# Mutating an antibody against an archaeal ligase domain

The starting design is an antibody Fv whose light chain lies against helical parts of the target, an archaeal AMP-dependent ligase C-terminal domain-containing protein, while its heavy chain meets an adjoining loop and strand. All structures and effects here come from computation, not experiment.

Target: MAIVKISCPHCEDAVFIEVTEEKGTYGARLKATVLPSDKARLRLFEEVLNDVLERHNGIAPPSIVVMEGSKRGLKQEFVRKTLNSYVNTGKLHIENGNVMR

Starting design: VH: EVQLQESGPSLVKPSQTLSLTCSVTGDSISSGDWSWIRKFPGNKLEYMGYIRDGDRTNYHPSLKSRISITRDTSKNQYYLQLNSVTTEDTATYYCARGSGDYWGQGTSVTVSS VL: DIVLTQSPATLSVTPGDSVSLSCRASQSVSVHLHWYQQKSHESPRLLIKYADELESGIPSRFSGSGSGTDFTLSINSVETEDFGMYFCQQDYEFPPTFGGGTKLEIK

Predicted starting complex, target first:
């Protein structure tokens, strides 16, 4: 596994690519995953949060938000920290262990 | 659009309770977060706390023992009570939506004998 | 509480100058850093949210940058209406906190 730093051709930010080797049907393959910037992670978090709340009629377990965020490439630690920040600063509310807007 | 307006006394004596009202138009206070923020002489701003749906509140830790934020959704108003005031509570008090995307005009409050 | 330190405390400029205002957080706030302008006898006005997002109705000469602990508000070609106080605010952790402000004044 290697992390490669490259310059974004359209912005000032560095783009980090994680390269892993996977065994495929036709031998070894390389998989590249782009590591998003702080702004991109927050935007994706907002999308995940909104989708989860919509599916759960406005109130959902935090664990579902963490799971869905992970499925879309967010680290679970990041999702938990952002949820805690939102709850503690009033952007989200907790009732009986569930989050809502 | 969204407008907030503070009202209340401009002079309060030490040890008394400061009581302020925020009247809101253009939005319903029954959803979202509704806050009080104050600006001390010398331009220092302090976020005091908020109230949201279900009458849930969150207060600045240094104020928890003497602050109360309440609301009356039928009047679309929310309120600040600050108990046991001292001269150090002299400030301009603002009501605001959320963390501050809309602010009231502010009301100057002096705590003096 | 997260302490926000703004520098300089006062910035004296001539209209037409370009300036940068600094805000440093005592710990990371990611991109949850916002900028406000307050003119004399007025309420604070939101300029920039989430470090670099220009609020609707704010002139494009204002811009913001940064993440983590170091943030900058830039004003390209200061106009006479821009003089006043500028505050940064974090709402990453409760309580939300403000910087001590930078006074932008005419030279």

H: and L: mark the antibody's heavy and light chains, each numbered sequentially; unprefixed residues are the target's. CDR-L1 and CDR-L2 cover D38, K39 and L42, CDR-L3 reaches from K81 to K91, and the heavy chain spans N88 to E95. Each variant is built on and compared with the incumbent, the best design so far.

## Variant 1

L:H32, in CDR-L1, rests against L42. What does L:H32D do?

Result: Predicted binding is reduced, and the complex cannot be modelled reliably. A charged carboxylate is probably a poor neighbour for leucine's nonpolar side chain.

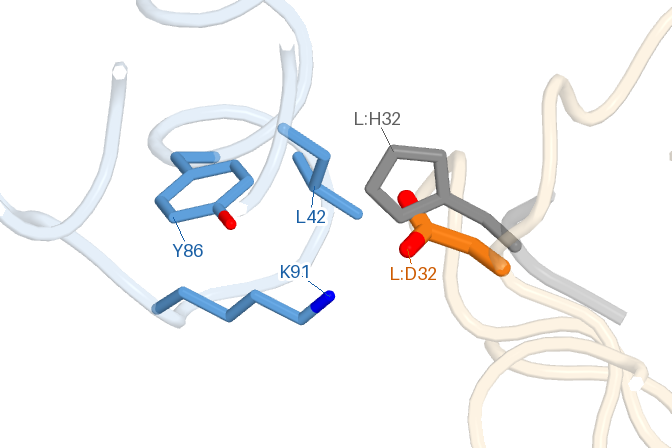
L:H32D near L42, Y86 and K91, with the old side chain gray, the new one orange and target residues blue. Here and below, any dashes link polar atoms that lie close in one sampled model; the discussion ignores those that don't recur across predictions.

## Variant 2

L:Y50, in CDR-L2, lies against L42 and makes a backbone hydrogen bond with K39. How does L:Y50W fare?

Result: The variant is predicted to bind more weakly. Its placement is uncertain, but the larger indole may not fit where tyrosine does.

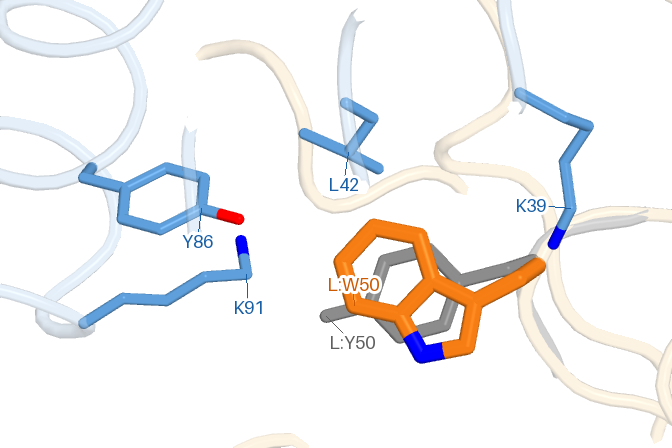
L:Y50W, overlaid on the earlier design's pose, with K39, L42, Y86 and K91.

## Variant 3

H:R56, in CDR-H2, contacts and hydrogen-bonds to H93 and forms a salt bridge with E95; L:S30, in CDR-L1, grazes D38. What follows from H:R56K + L:S30G?

Result: Predicted affinity is lower, and no dependable pose emerges. Lysine keeps the charge and glycine may loosen its loop, but their effects cannot be separated.

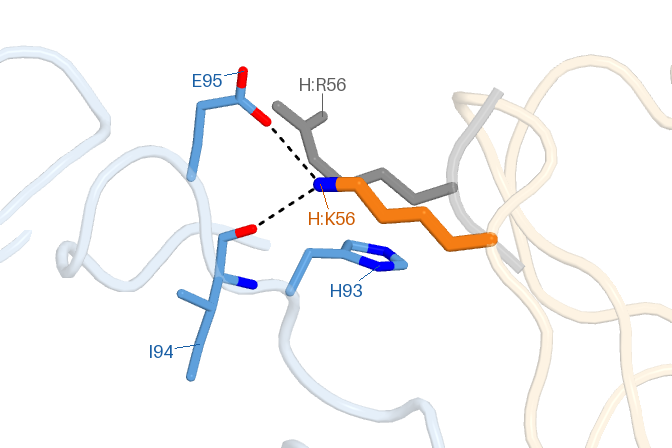
H:R56K with H93, I94 and E95.

## Variant 4

H:R56 engages H93 and E95, while L:V31, in CDR-L1, sits against D38 and K39. What about H:R56V + L:V31F?

Result: The pair is predicted to impair binding. The new contacts are unresolved; phenylalanine may crowd the helix, though either mutation could be responsible.

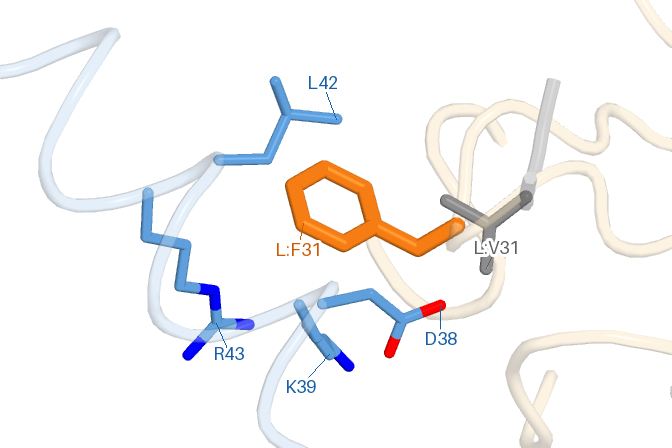
L:V31F with D38, K39, L42 and R43.

## Variant 5

L:Y92, in CDR-L3, leans on K81 and S85 and makes a backbone hydrogen bond with S85. What is the effect of L:Y92L?

Result: Predicted binding is reduced, and the pose becomes unreliable. In this background, the flat ring may provide support along the helix that leucine cannot.

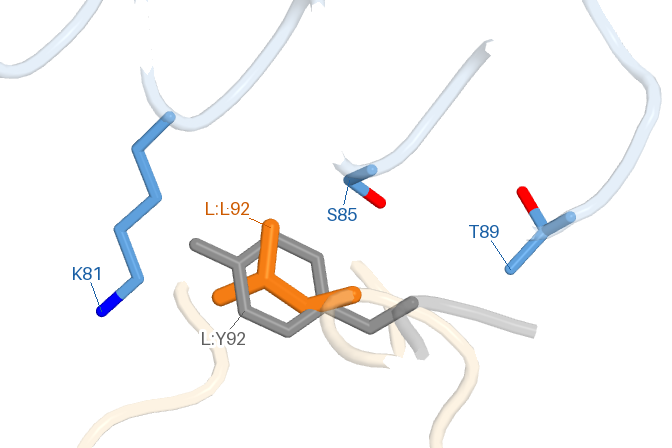
L:Y92L with K81, S85 and T89.

## Variant 6

L:V31 contacts D38 and K39; L:D91, in CDR-L3, holds K91 through a salt bridge and a backbone hydrogen bond. How does L:V31S + L:D91S compare?

Result: Predicted affinity is lower, with no settled binding mode. The serines give up both nonpolar surface and the charge that pairs with K91, and either loss could matter.

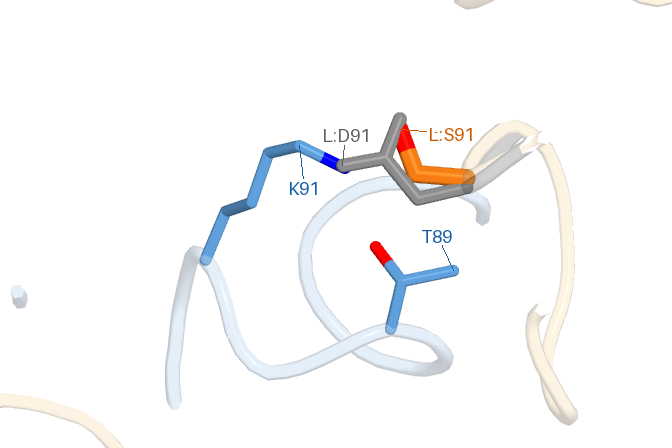
L:D91S, overlaid on the earlier design's pose, with T89 and K91.

## Variant 7

L:H32 rests against L42, and L:P96, in CDR-L3, has no consistent target contact. What does L:H32I + L:P96I do?

Result: Predicted binding is improved, and this variant becomes the incumbent. L:I32 keeps the L42 contact, while L:I96 just reaches T89. Isoleucine plausibly suits leucine better than polar histidine does, but replacing proline could also help by altering the loop.

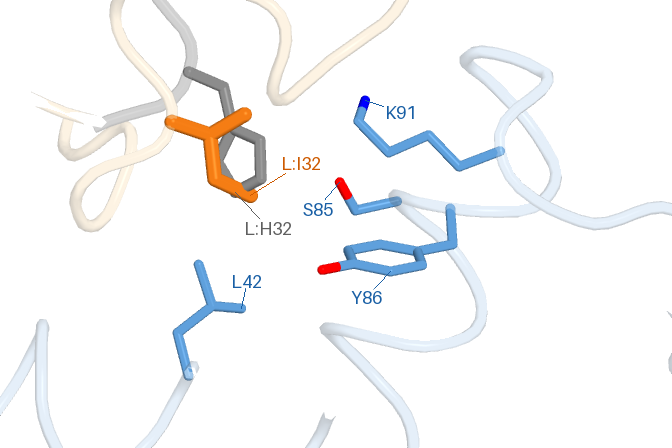
L:H32I with L42, S85, Y86 and K91.

## Variant 8

L:Y92 now rests on S85, keeping its backbone hydrogen bond, and its neighbour L:E93 brushes T89. What follows from L:Y92R + L:E93D?

Result: The variant is predicted to bind far more weakly and cannot be placed reliably. Losing the ring, perhaps with repulsion between arginine and K81, is a possible cause, though neither mutation is isolated.

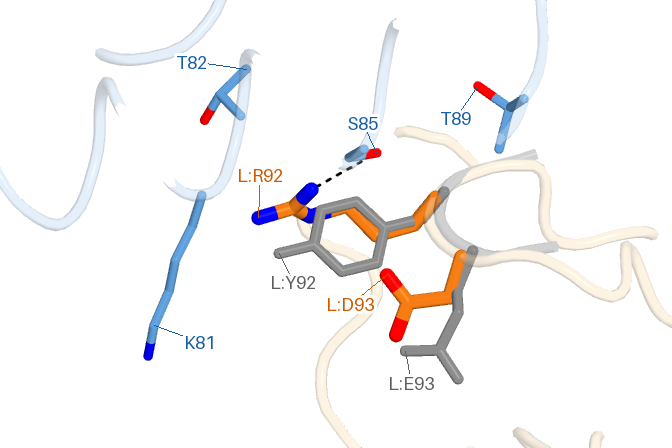
L:Y92R + L:E93D with K81, T82, S85 and T89.

## Variant 9

In the incumbent, H:R56 only skims H93, as L:E93 does T89. How does H:R56V + L:E93D fare?

Result: The pair is predicted to improve binding, and both mutations are carried forward. H:V56 settles against H93 and L:D93 hydrogen-bonds to N88, although H:R52 loses a hydrogen bond to H93. The shorter acid may be better positioned for N88. Both mutations appeared in weaker pairs earlier, so a pair's outcome need not describe each member.

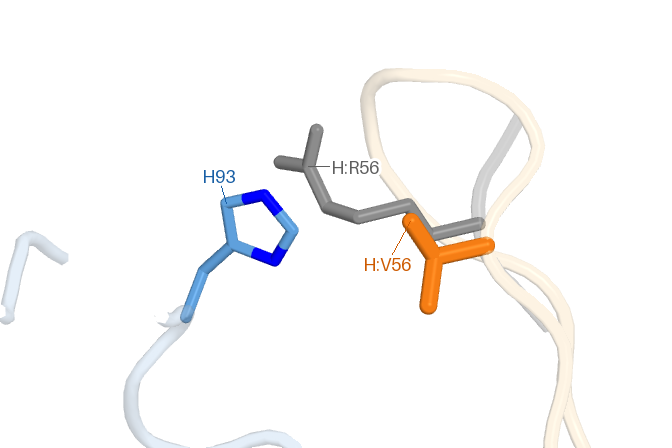
H:R56V with H93.

## Variant 10

L:Y50 contacts K39 and L42, and L:Y92 lies against S85. What is the effect of L:Y50W + L:Y92E?

Result: Predicted affinity is much lower, and the pose is uncertain. Changes at each position were unfavourable alone in the starting design, so both may contribute.

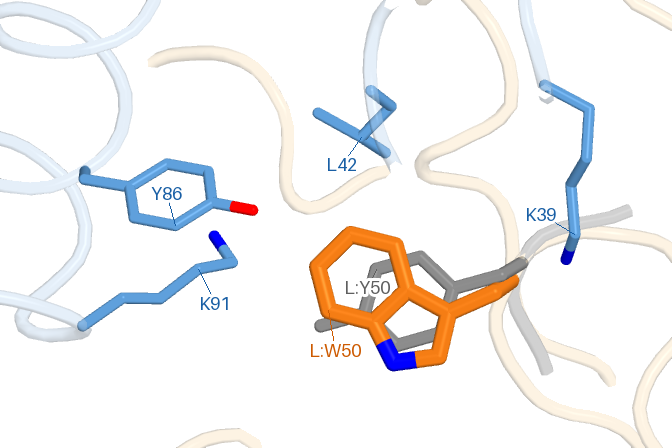
L:Y50W with K39, L42, Y86 and K91.

## Variant 11

L:Y92 meets S85 through close contact and a backbone hydrogen bond. What does L:Y92K do alone?

Result: Predicted binding is greatly reduced, leaving no trustworthy pose. Lysine can still make backbone bonds, which suggests that this incumbent depends on the tyrosine side chain.

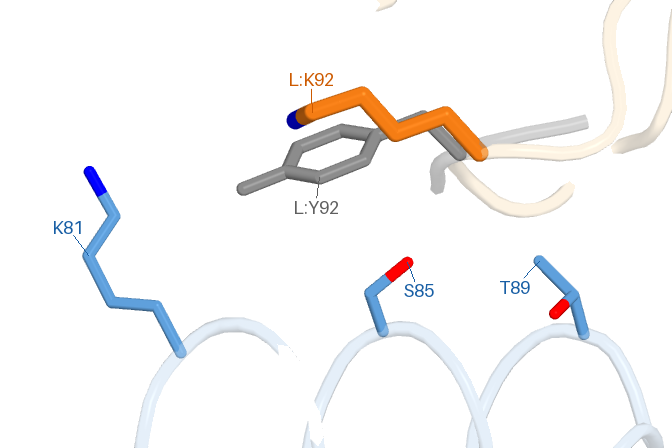
L:Y92K with K81, S85 and T89.

## Variant 12

L:D91 pairs with K91, and L:Y92 rests on S85. What about L:D91S + L:Y92N?

Result: The pair is predicted to impair binding severely. The new contacts cannot be established, but removing a charge partner and a ring together probably weakens the hold of CDR-L3.

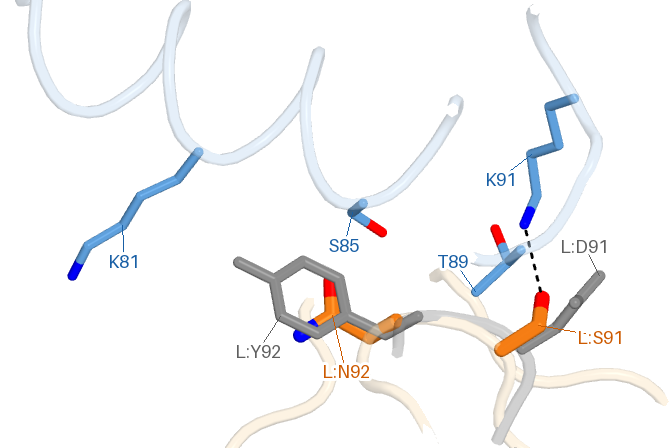
L:D91S + L:Y92N with K81, S85, T89 and K91.

## Variant 13

H:N58, in CDR-H2, hydrogen-bonds to the N88 backbone, and L:I32 contacts L42. How does H:N58K + L:I32K compare?

Result: This variant is predicted to bind much more weakly, with no clear pose. L:K32 would put positive charge beside L42 and near K91, and H:K58 may be too long to preserve the hydrogen bond. Either could explain the loss.

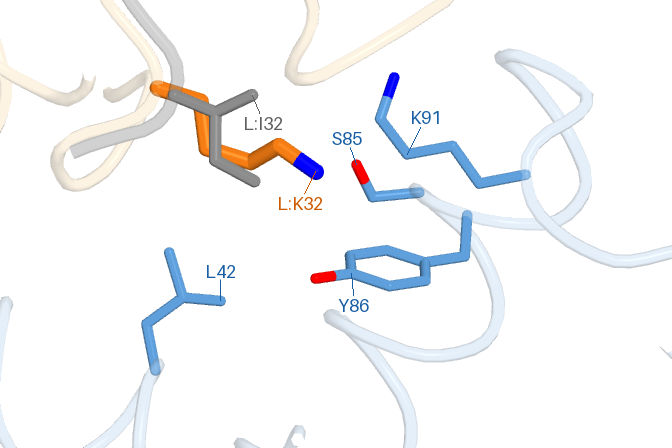
L:I32K with L42, S85, Y86 and K91.

## Variant 14

H:V56 sits against H93. What follows from the reversion H:V56R?

Result: Predicted binding is essentially unchanged, so the incumbent keeps valine. Arginine contacts and hydrogen-bonds to H93, and H:D33 gains contact with G90, without net benefit. Since either residue serves here, the gain in variant 9 probably owes more to L:E93D.

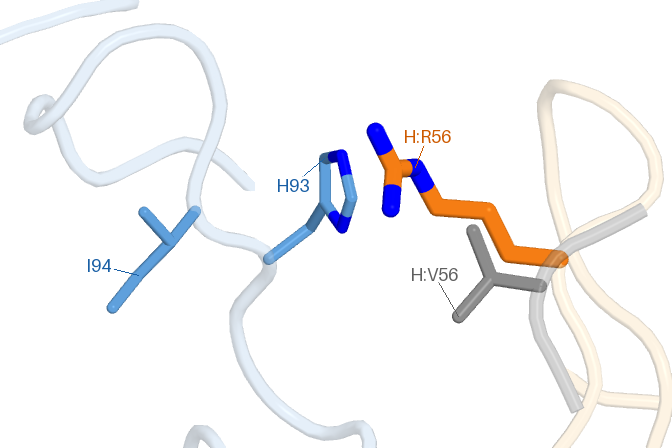
H:V56R with H93 and I94.

## Variant 15

H:D33, in CDR-H1, makes only glancing contact with T89 and G90. What does H:D33M do?

Result: Predicted affinity is higher, and the variant becomes the incumbent. Methionine fits against T89 and G90, and L:D91 gains a backbone hydrogen bond with T89, while H:Y50 loses its bond to the N88 backbone. A flexible nonpolar side chain likely covers the surface left open by glycine without burying a charge.

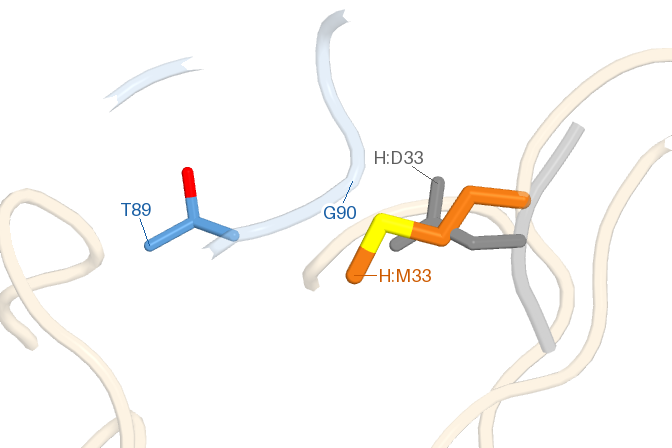
H:D33M with T89 and G90.

## Variant 16

L:Y92 still rests on S85 and makes its backbone hydrogen bond. How does L:Y92K fare with H:M33 present?

Result: Predicted binding is about the same, and the incumbent keeps tyrosine. L:K92 retains the backbone bond but not the close fit against S85, and H:Y50 regains its bond to N88. Only H:D33M distinguishes this from variant 11, so the added heavy-chain contact may make the ring dispensable.

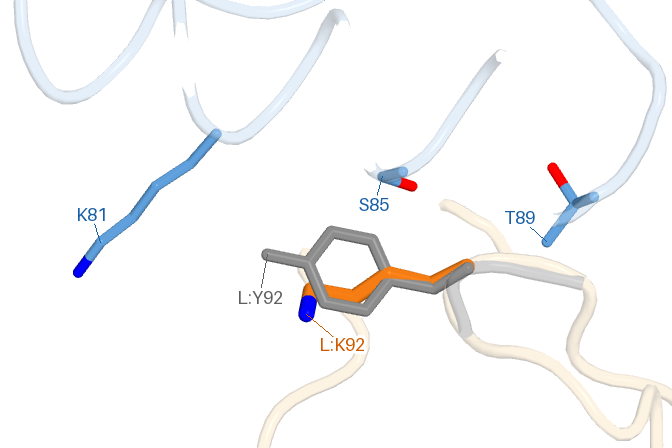
L:Y92K with K81, S85 and T89.

## The resulting design and the target's preferences

The best design is variant 15, carrying H:D33M + H:R56V + L:H32I + L:E93D + L:P96I. It is predicted to bind far more tightly than the starting design, with a confidently modelled interface.

Final design: VH: EVQLQESGPSLVKPSQTLSLTCSVTGDSISSGMWSWIRKFPGNKLEYMGYIRDGDVTNYHPSLKSRISITRDTSKNQYYLQLNSVTTEDTATYYCARGSGDYWGQGTSVTVSS VL: DIVLTQSPATLSVTPGDSVSLSCRASQSVSVILHWYQQKSHESPRLLIKYADELESGIPSRFSGSGSGTDFTLSINSVETEDFGMYFCQQDYDFPITFGGGTKLEIK

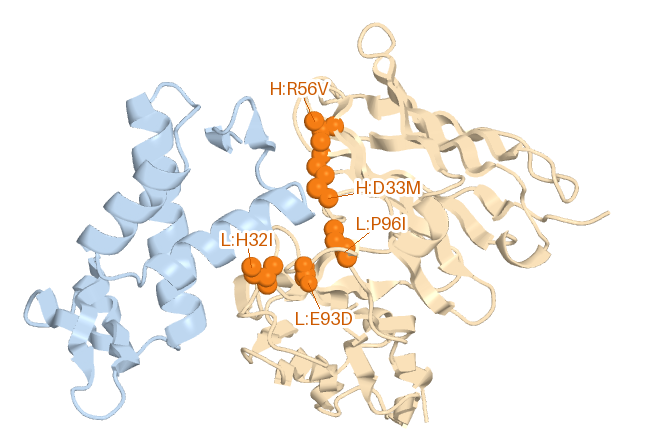
The final complex, with the target pale blue, the binder pale orange and side chains that differ from the start as orange spheres.

The predictions favor nonpolar side chains at two patches: methionine at H:33 over T89 and G90, and isoleucine at L:32 against L42, flanked by L:V31 and L:Y50. Isoleucine's benefit is seen only together with L:P96I.

Acidic residues meet the target's lysines, L:D91 at K91 and L:D52 and L:E53 at K39. H:N58 and H:R52 hydrogen-bond to the target's backbone at N88 and at G90 and R101, respectively. Of these positions, L:91 and H:58 are changed only in pairs, and the rest are untested. Aspartate appears preferable to glutamate at L:93, while H:56 accepts valine or arginine beside H93.

The predictions argue against charge at L:32, tryptophan at L:50 and, less certainly, replacing L:V31 or L:D91. Tyrosine remains the safest choice at L:92, where lysine is tolerated only once H:M33 is in place.